Nanobody design against an HTH arsR-type domain-containing protein

Target sequence (from Bacteria candidate phyla, possibly one domain of the protein): MNNLQLHEQYLKVLASKKRLHILLYLRRNKLATVNELADAIDLKKQATSKHLRILRLAKIVKPNKKGLFVKYRLALPQEKMVRQVLSVIQ

Starting nanobody sequence: QVKLQQSGGGLVQPGGSLRLSCAASESVSEDSIMGWYRQAPGNQRELVATITYFGFTEYADSVKGRFTISRDNAKNTVYLQMNNLEPGDTAVYYCNLKAITSSDIVYDYWGQGTQVTVSS

In silico complex, binder last:
Amino acid sequence: MNNLQLHEQYLKVLASKKRLHILLYLRRNKLATVNELADAIDLKKQATSKHLRILRLAKIVKPNKKGLFVKYRLALPQEKMVRQVLSVIQ
Amino acid sequence: QVKLQQSGGGLVQPGGSLRLSCAASESVSEDSIMGWYRQAPGNQRELVATITYFGFTEYADSVKGRFTISRDNAKNTVYLQMNNLEPGDTAVYYCNLKAITSSDIVYDYWGQGTQVTVSS
């Protein structure tokens, strides 16, 4: 996969209002469960979990199991394209 | 209602290759994930590989380096190239489509299954 193709993939993942809301919430709050994110972005749990799966597959967020709950955070290190987009929103 | 039509599969010797295909009956959302799962007799269905609409992939550890998932969004089709097949890969392989509509409704569709048998 060439560099331009990878840039396109990241930009397309970020071209979602709901996914951007998830990322902004995680930037502010560091960690969140699916339920906390669902409440914050006004979506049902199933749809929120699906957006999180898209973000996880792109390695933009990471799940951590904390006892009975899975909490998500922004991945570190973060892809440069994603860092730059997050630096200019909010 | 979306239908997933699978093709490919069959009997192959160890070390051989097969390619599975799965076509959706209509256009799929950009917020969709397609994938392949497999189930051997007496076992639970397990993830083999998934791919987002935008091309990000995940593989089960047991197939990394041997299997490649790919997706042709214009044809609403997902493929699984299976190389260096082992007897442990014997299973019924199921195509899966998970999608979110513009109304934030989640769909989860499954193909009919395709038998893959690897035996010497």

The site is mostly helical. Target Q9, Y10, K12, V13, L57 and A58 meet the binder's CDR2, while L43, Q46, A47, K50 and H51 meet CDR3. CDR1 lies against target R53, I54 and L57 and reaches R19. Numbering is sequential along each chain, with no antibody scheme.

All structures and binding outcomes here are computed, and none has been checked by experiment. Each trial is compared with the baseline, the best design so far. Substitutions are always in the binder.

Trial 1. D104E lengthens a CDR3 acid that rests against target L43. Predicted binding is essentially unchanged, and the baseline stays. E104 keeps L43 and adds a hydrogen bond to target H51, while binder D31 picks up target I54, but these additions bring no clear benefit.

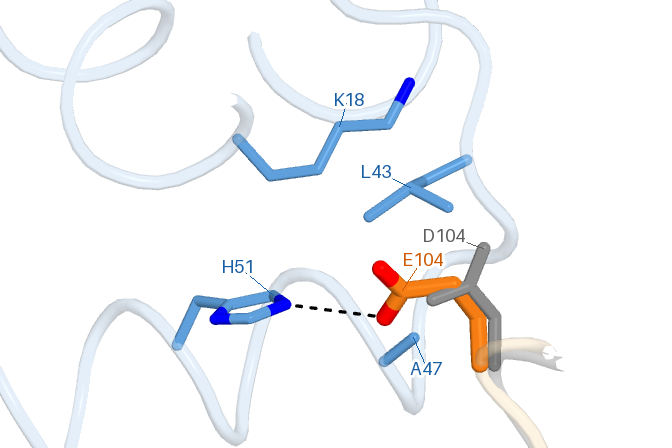
D104E near target L43 and H51, with the old side chain gray, the new one orange and target residues blue. Throughout, dashed lines are the polar contacts of just the one model drawn; the text follows the consensus of the predictions, so the two can differ.

Trial 2. F56S replaces a CDR2 ring that sits among target Q9, Y10, V13, L57 and A58. The variant comes out far behind in the prediction, with no reliable placement on the target. A small, polar serine probably leaves this largely hydrophobic patch uncovered.

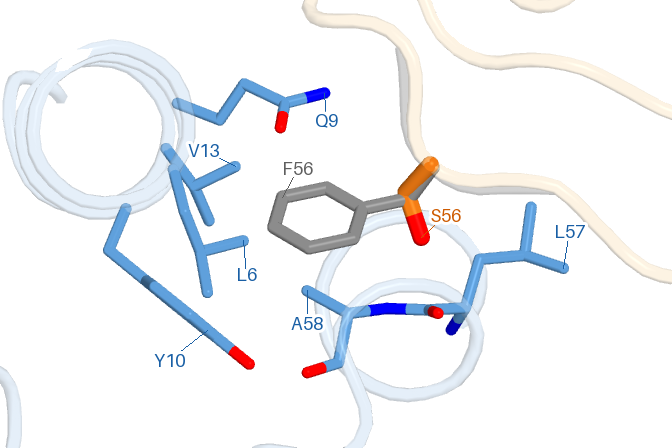
F56S overlaid on the baseline pose, with target Y10, V13 and L57.

Trial 3. F54I changes a CDR2 residue that touches target K12 and V13 and hydrogen-bonds to Q9 through its backbone. Predicted binding is greatly reduced, and the complex has no dependable geometry. Branching close to the backbone may disturb the loop shape that presents this bond.

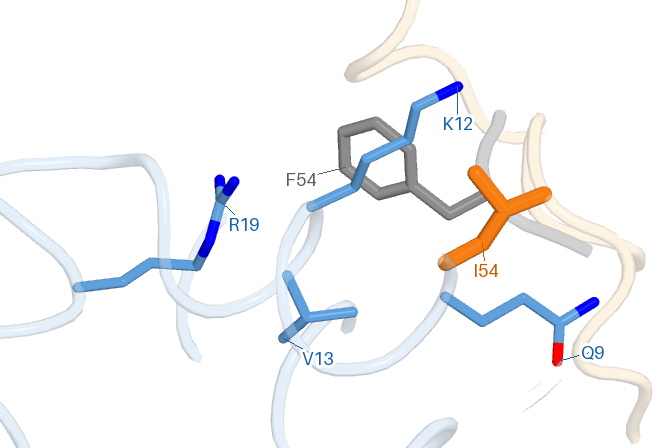
F54I beside target Q9, K12 and V13.

Trial 4. T52K+F56V+T57V+E58Y rewrites much of CDR2. Binder T52, T57 and E58 all touch target L57, T57 only faintly; E58 also forms a salt bridge with R56, and F56 covers the hydrophobic patch. The set is predicted to impair binding severely, leaving the docking uncertain. Losing the ring or the acid could contribute, but the effects cannot be separated.

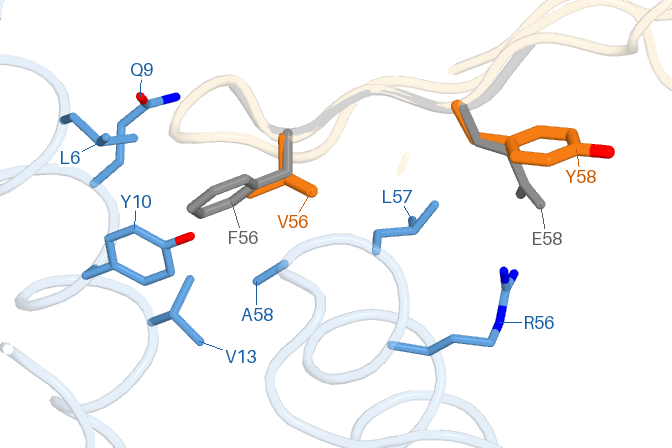
F56V and E58Y overlaid on the baseline pose, with target V13, R56 and L57.

Trial 5. D31Y+F56K+K98Y+V106Y spans all the CDRs. Besides F56, it replaces D31, paired with target R19; K98, against target K50 and near the like charge of R53; and V106, on target Q46 and A47. This is a much poorer predicted binder, with no credible pose. A charge in the hydrophobic patch is one plausible cause among several.

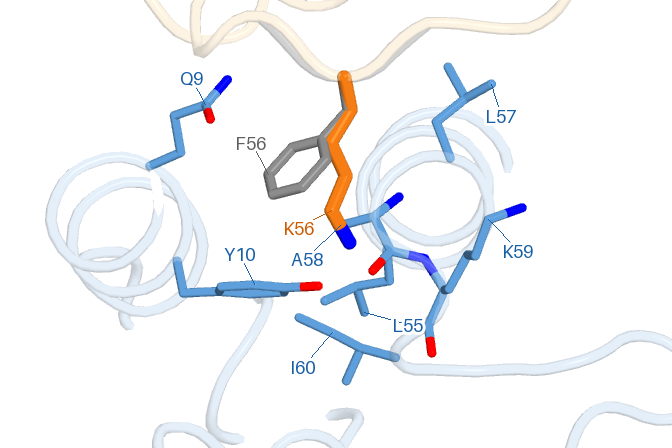
F56K overlaid on the baseline pose, with target Y10, L57 and A58.

Trial 6. F56L puts an aliphatic side chain where the ring meets target Y10, V13 and L57. It falls far behind in the prediction and does not settle into a trustworthy complex. Hydrophobicity alone seems insufficient, so the ring's size and flat shape probably matter.

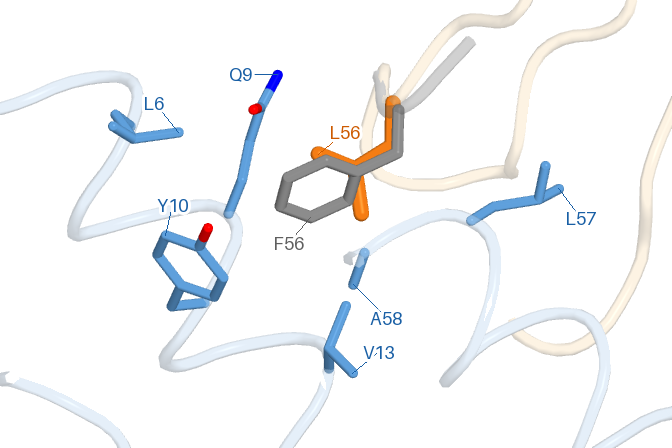
F56L among target Y10, V13, L57 and A58.

Trial 7. I33V trims a CDR1 side chain lying against target R53, I54 and L57. Predicted binding is improved, and V33 enters the baseline. Valine keeps R53 and L57 but gives up I54. The smaller residue may let the surrounding loops seat more comfortably.

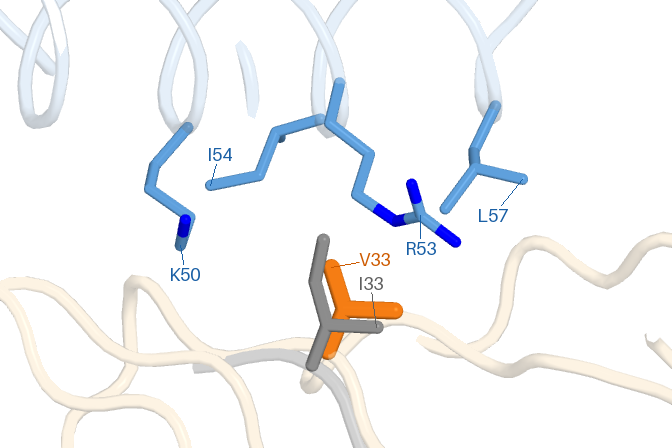
I33V facing target R53, I54 and L57.

Trial 8. D31N+S32G+T50Y+I100V neutralizes the partner of target R19 and shortens I100, which rests on target K50 and H51. Binder S32 and T50 only graze target I54 and L57, respectively. Predicted binding is sharply reduced, and no convincing arrangement emerges. Removing the salt bridge may hurt, though nothing isolates it.

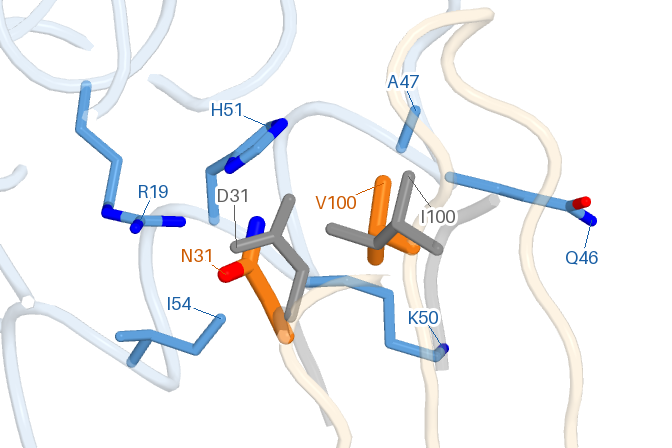
I100V and D31N overlaid on the baseline pose, with target R19, K50 and H51.

Trial 9. I100L moves the branch point of the CDR3 side chain on target K50 and H51. The variant is a far poorer predicted binder. L100 keeps both neighbors and adds target A47, so the contacts do not explain the drop.

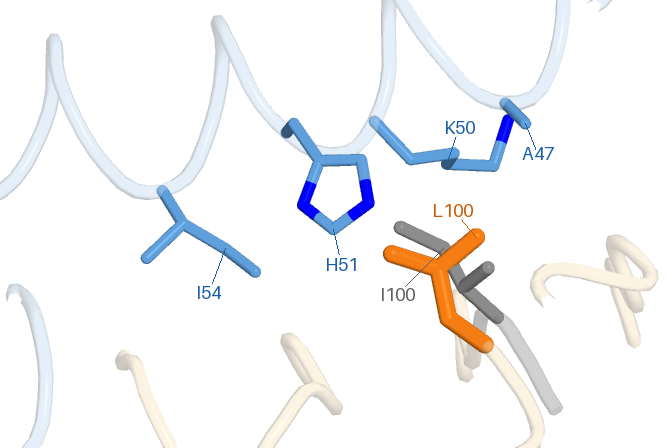
I100L beside target A47, K50 and H51.

Trial 10. T52L enlarges a CDR2 residue that leans on target L57. It comes out behind in the prediction. Leucine keeps L57 and reaches target I54, but its bulk may crowd a space better suited to a small residue.

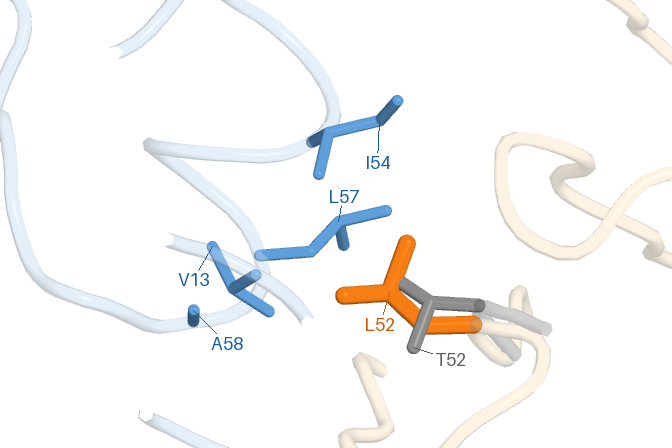
T52L near target I54 and L57.

Trial 11. T50G+T57D+E58D+D108Y shortens E58, which pairs with target R56 and lies on L57. The other positions are peripheral: binder T50 and T57 brush target L57, and D108 brushes K50. Together they are predicted to impair binding. D58 keeps the salt bridge but loses L57, G50 and D57 make only faint contact, and Y108 finds no steady partner. Binder T52 gains target I54, while K98 leaves R53. Thinner packing may be responsible, with no single substitution clearly at fault.

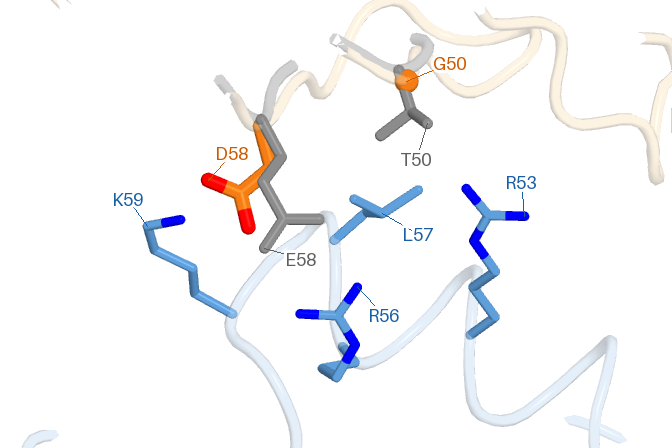
E58D and T50G near target R53, R56 and L57.

Trial 12. S32F puts a large ring at a CDR1 position that just reaches target I54. Predicted binding drops steeply. F32 makes no lasting target contact, although binder D31 now touches I54. The ring may disturb the loop, but the contacts leave the size of the loss unexplained.

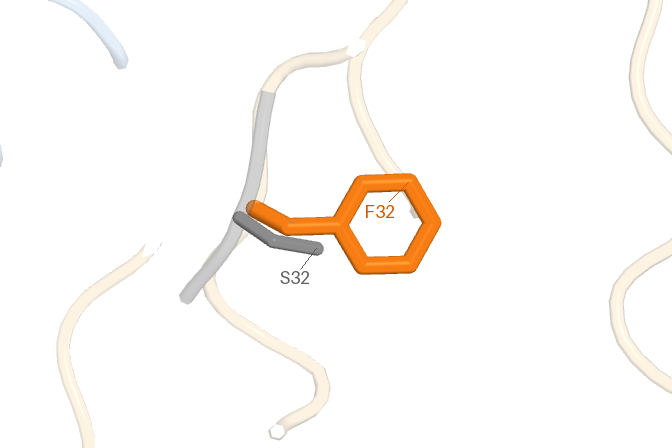
S32F, with no target residue close enough to be drawn.

Trial 13. F54Y adds a hydroxyl to the ring that, in this baseline, touches target K12 while its backbone bonds to Q9. Predicted binding is about the same, so F54 stays. Y54 preserves both interactions and also lies against Q9, suggesting that the hydroxyl is simply tolerated.

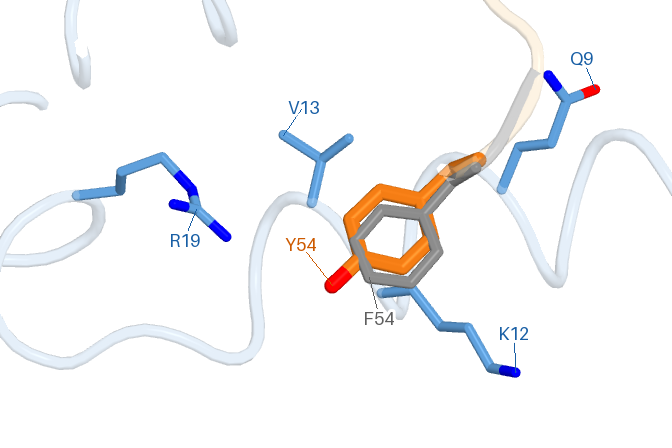
F54Y beside target Q9, K12 and V13.

Trial 14. F54L places leucine at the same position by target Q9 and K12. It comes out well behind in the prediction, a large loss with no dependable pose. Leucine does not branch next to the backbone, so that feature cannot account for both this result and F54I. Neither open-chain shape seems to support the local fit.

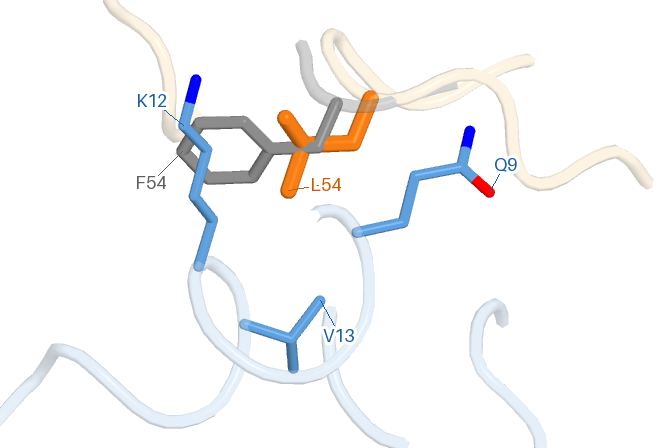
F54L next to target Q9, K12 and V13.

Trial 15. V106E puts an acid in CDR3 where valine touches target Q46, A47 and K50. This is a better predicted binder and becomes the baseline. E106 retains that packing and forms a salt bridge with K50. Glutamate likely suits the spot because its methylenes can pack while its carboxylate meets the lysine.

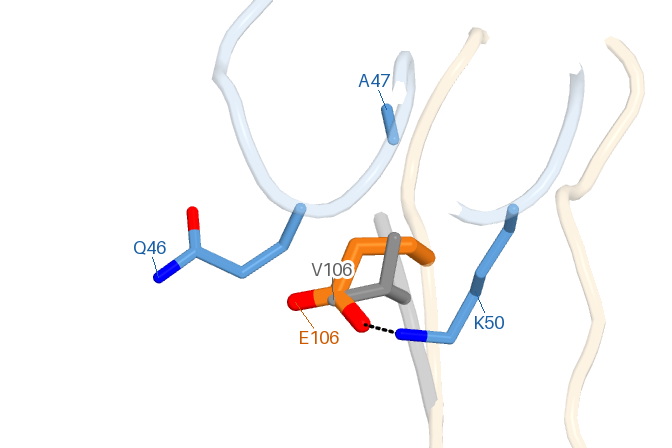
V106E with target Q46, A47 and K50.

Trial 16. T52V+F54N+G55S+I100L alters binder T52 on target L57, F54 at Q9 and K12, G55 skimming Q9, and I100 on K50 and H51. Predicted binding is heavily reduced. V52 keeps L57, but N54 loses the backbone bond, S55 meets target M1, and L100 trades H51 for A47. Binder D31 gives up its R19 salt bridge for a backbone bond to K50, and E30 pairs with target K12. Binder K98 and E106 also lose packing. The whole binder appears to have shifted, for reasons no one substitution can be blamed for.

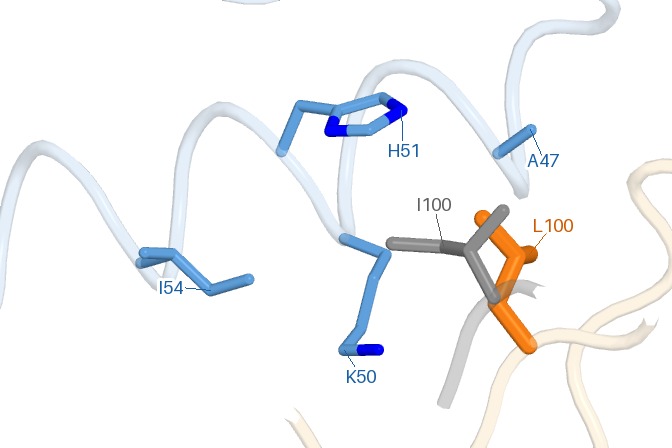
I100L near target A47, K50 and H51.

Trial 17. V33M lengthens the CDR1 residue on target R53 and L57. The change is predicted to impair binding. M33 touches K50, R53 and I54 but loses L57, and target R53 gains a hydrogen bond from framework Y37 while parting from binder K98. With isoleucine also behind valine, the position seems to favor a compact side chain.

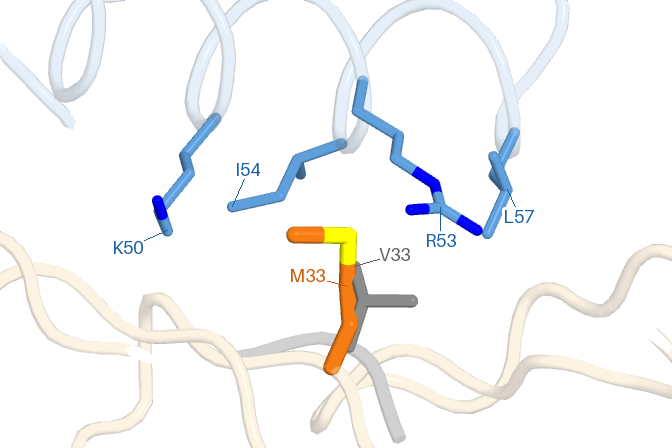
V33M among target K50, R53, I54 and L57.

Trial 18. T52S+F54P+I100L+D104N changes the residues on target L57, on Q9 and K12, on K50 and H51, and on L43, respectively. The combination comes out ahead in the prediction and is carried forward. S52 eases away from L57, and P54 keeps the Q9 backbone bond while lying against Q9 and K12. L100 adds A47, and N104 holds L43 and hydrogen-bonds to H51. Proline may fix a suitable loop shape, but credit belongs to the set. I100L alone was strongly unfavorable in an earlier baseline, so its effect may depend on its surroundings.

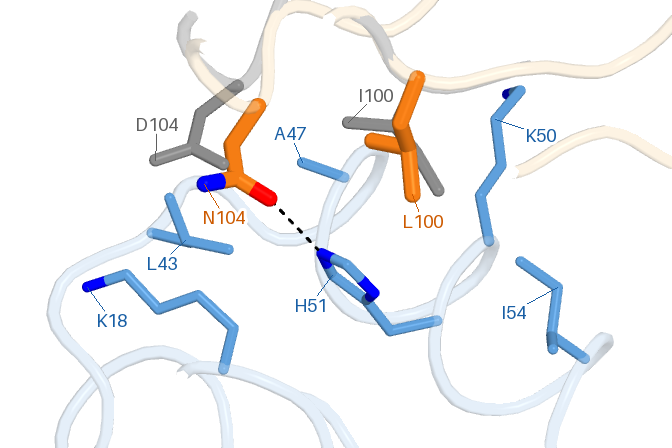
I100L and D104N with target L43, A47, K50 and H51.

Trial 19. F56I replaces the ring, now touching target L6 as well as Q9, Y10, V13, L57 and A58. Predicted binding is greatly reduced, and the placement becomes unreliable. As with leucine, an aliphatic side chain probably cannot cover this broad patch.

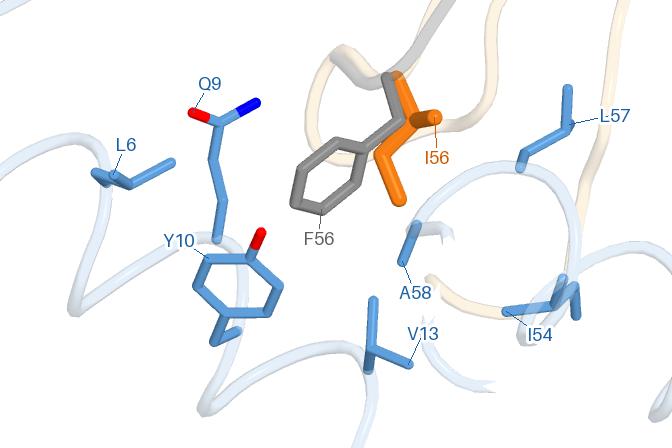
F56I overlaid on the baseline pose, with target L6, Y10, V13 and L57.

The best design is that of trial 18, carrying I33V+T52S+F54P+I100L+D104N+V106E. It is a far better predicted binder than the start, and its interface is modelled with confidence.

Final sequence: QVKLQQSGGGLVQPGGSLRLSCAASESVSEDSVMGWYRQAPGNQRELVATISYPGFTEYADSVKGRFTISRDNAKNTVYLQMNNLEPGDTAVYYCNLKALTSSNIEYDYWGQGTQVTVSS

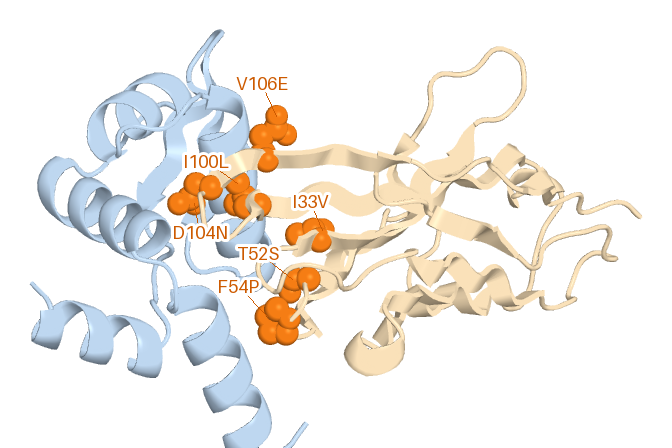
The final complex, with the target pale blue, the binder pale orange and side chains that differ from the start as orange spheres.

The predictions favor phenylalanine at binder position 56, covering the patch around target Y10, V13 and L57; every variant lacking it falls far behind. Position 54 should preserve the backbone bond to target Q9, as phenylalanine, tyrosine and, in combination, proline do. Compact residues suit the middle of the interface, with valine at 33 and threonine or serine at 52.

Around these, the predictions favor acids facing the target's basic residues. Binder E106 with target K50 has direct support, while D31 with R19 and E58 with R56 are retained but never tested alone. Binder K98, L100 and N104 complete the CDR3 contact along target L43 to R53, though leucine at 100 is supported only with its accompanying substitutions. The changes to avoid are leucine or isoleucine at 54 or 56 and added bulk at 32, 33 or 52, even where it creates a new contact.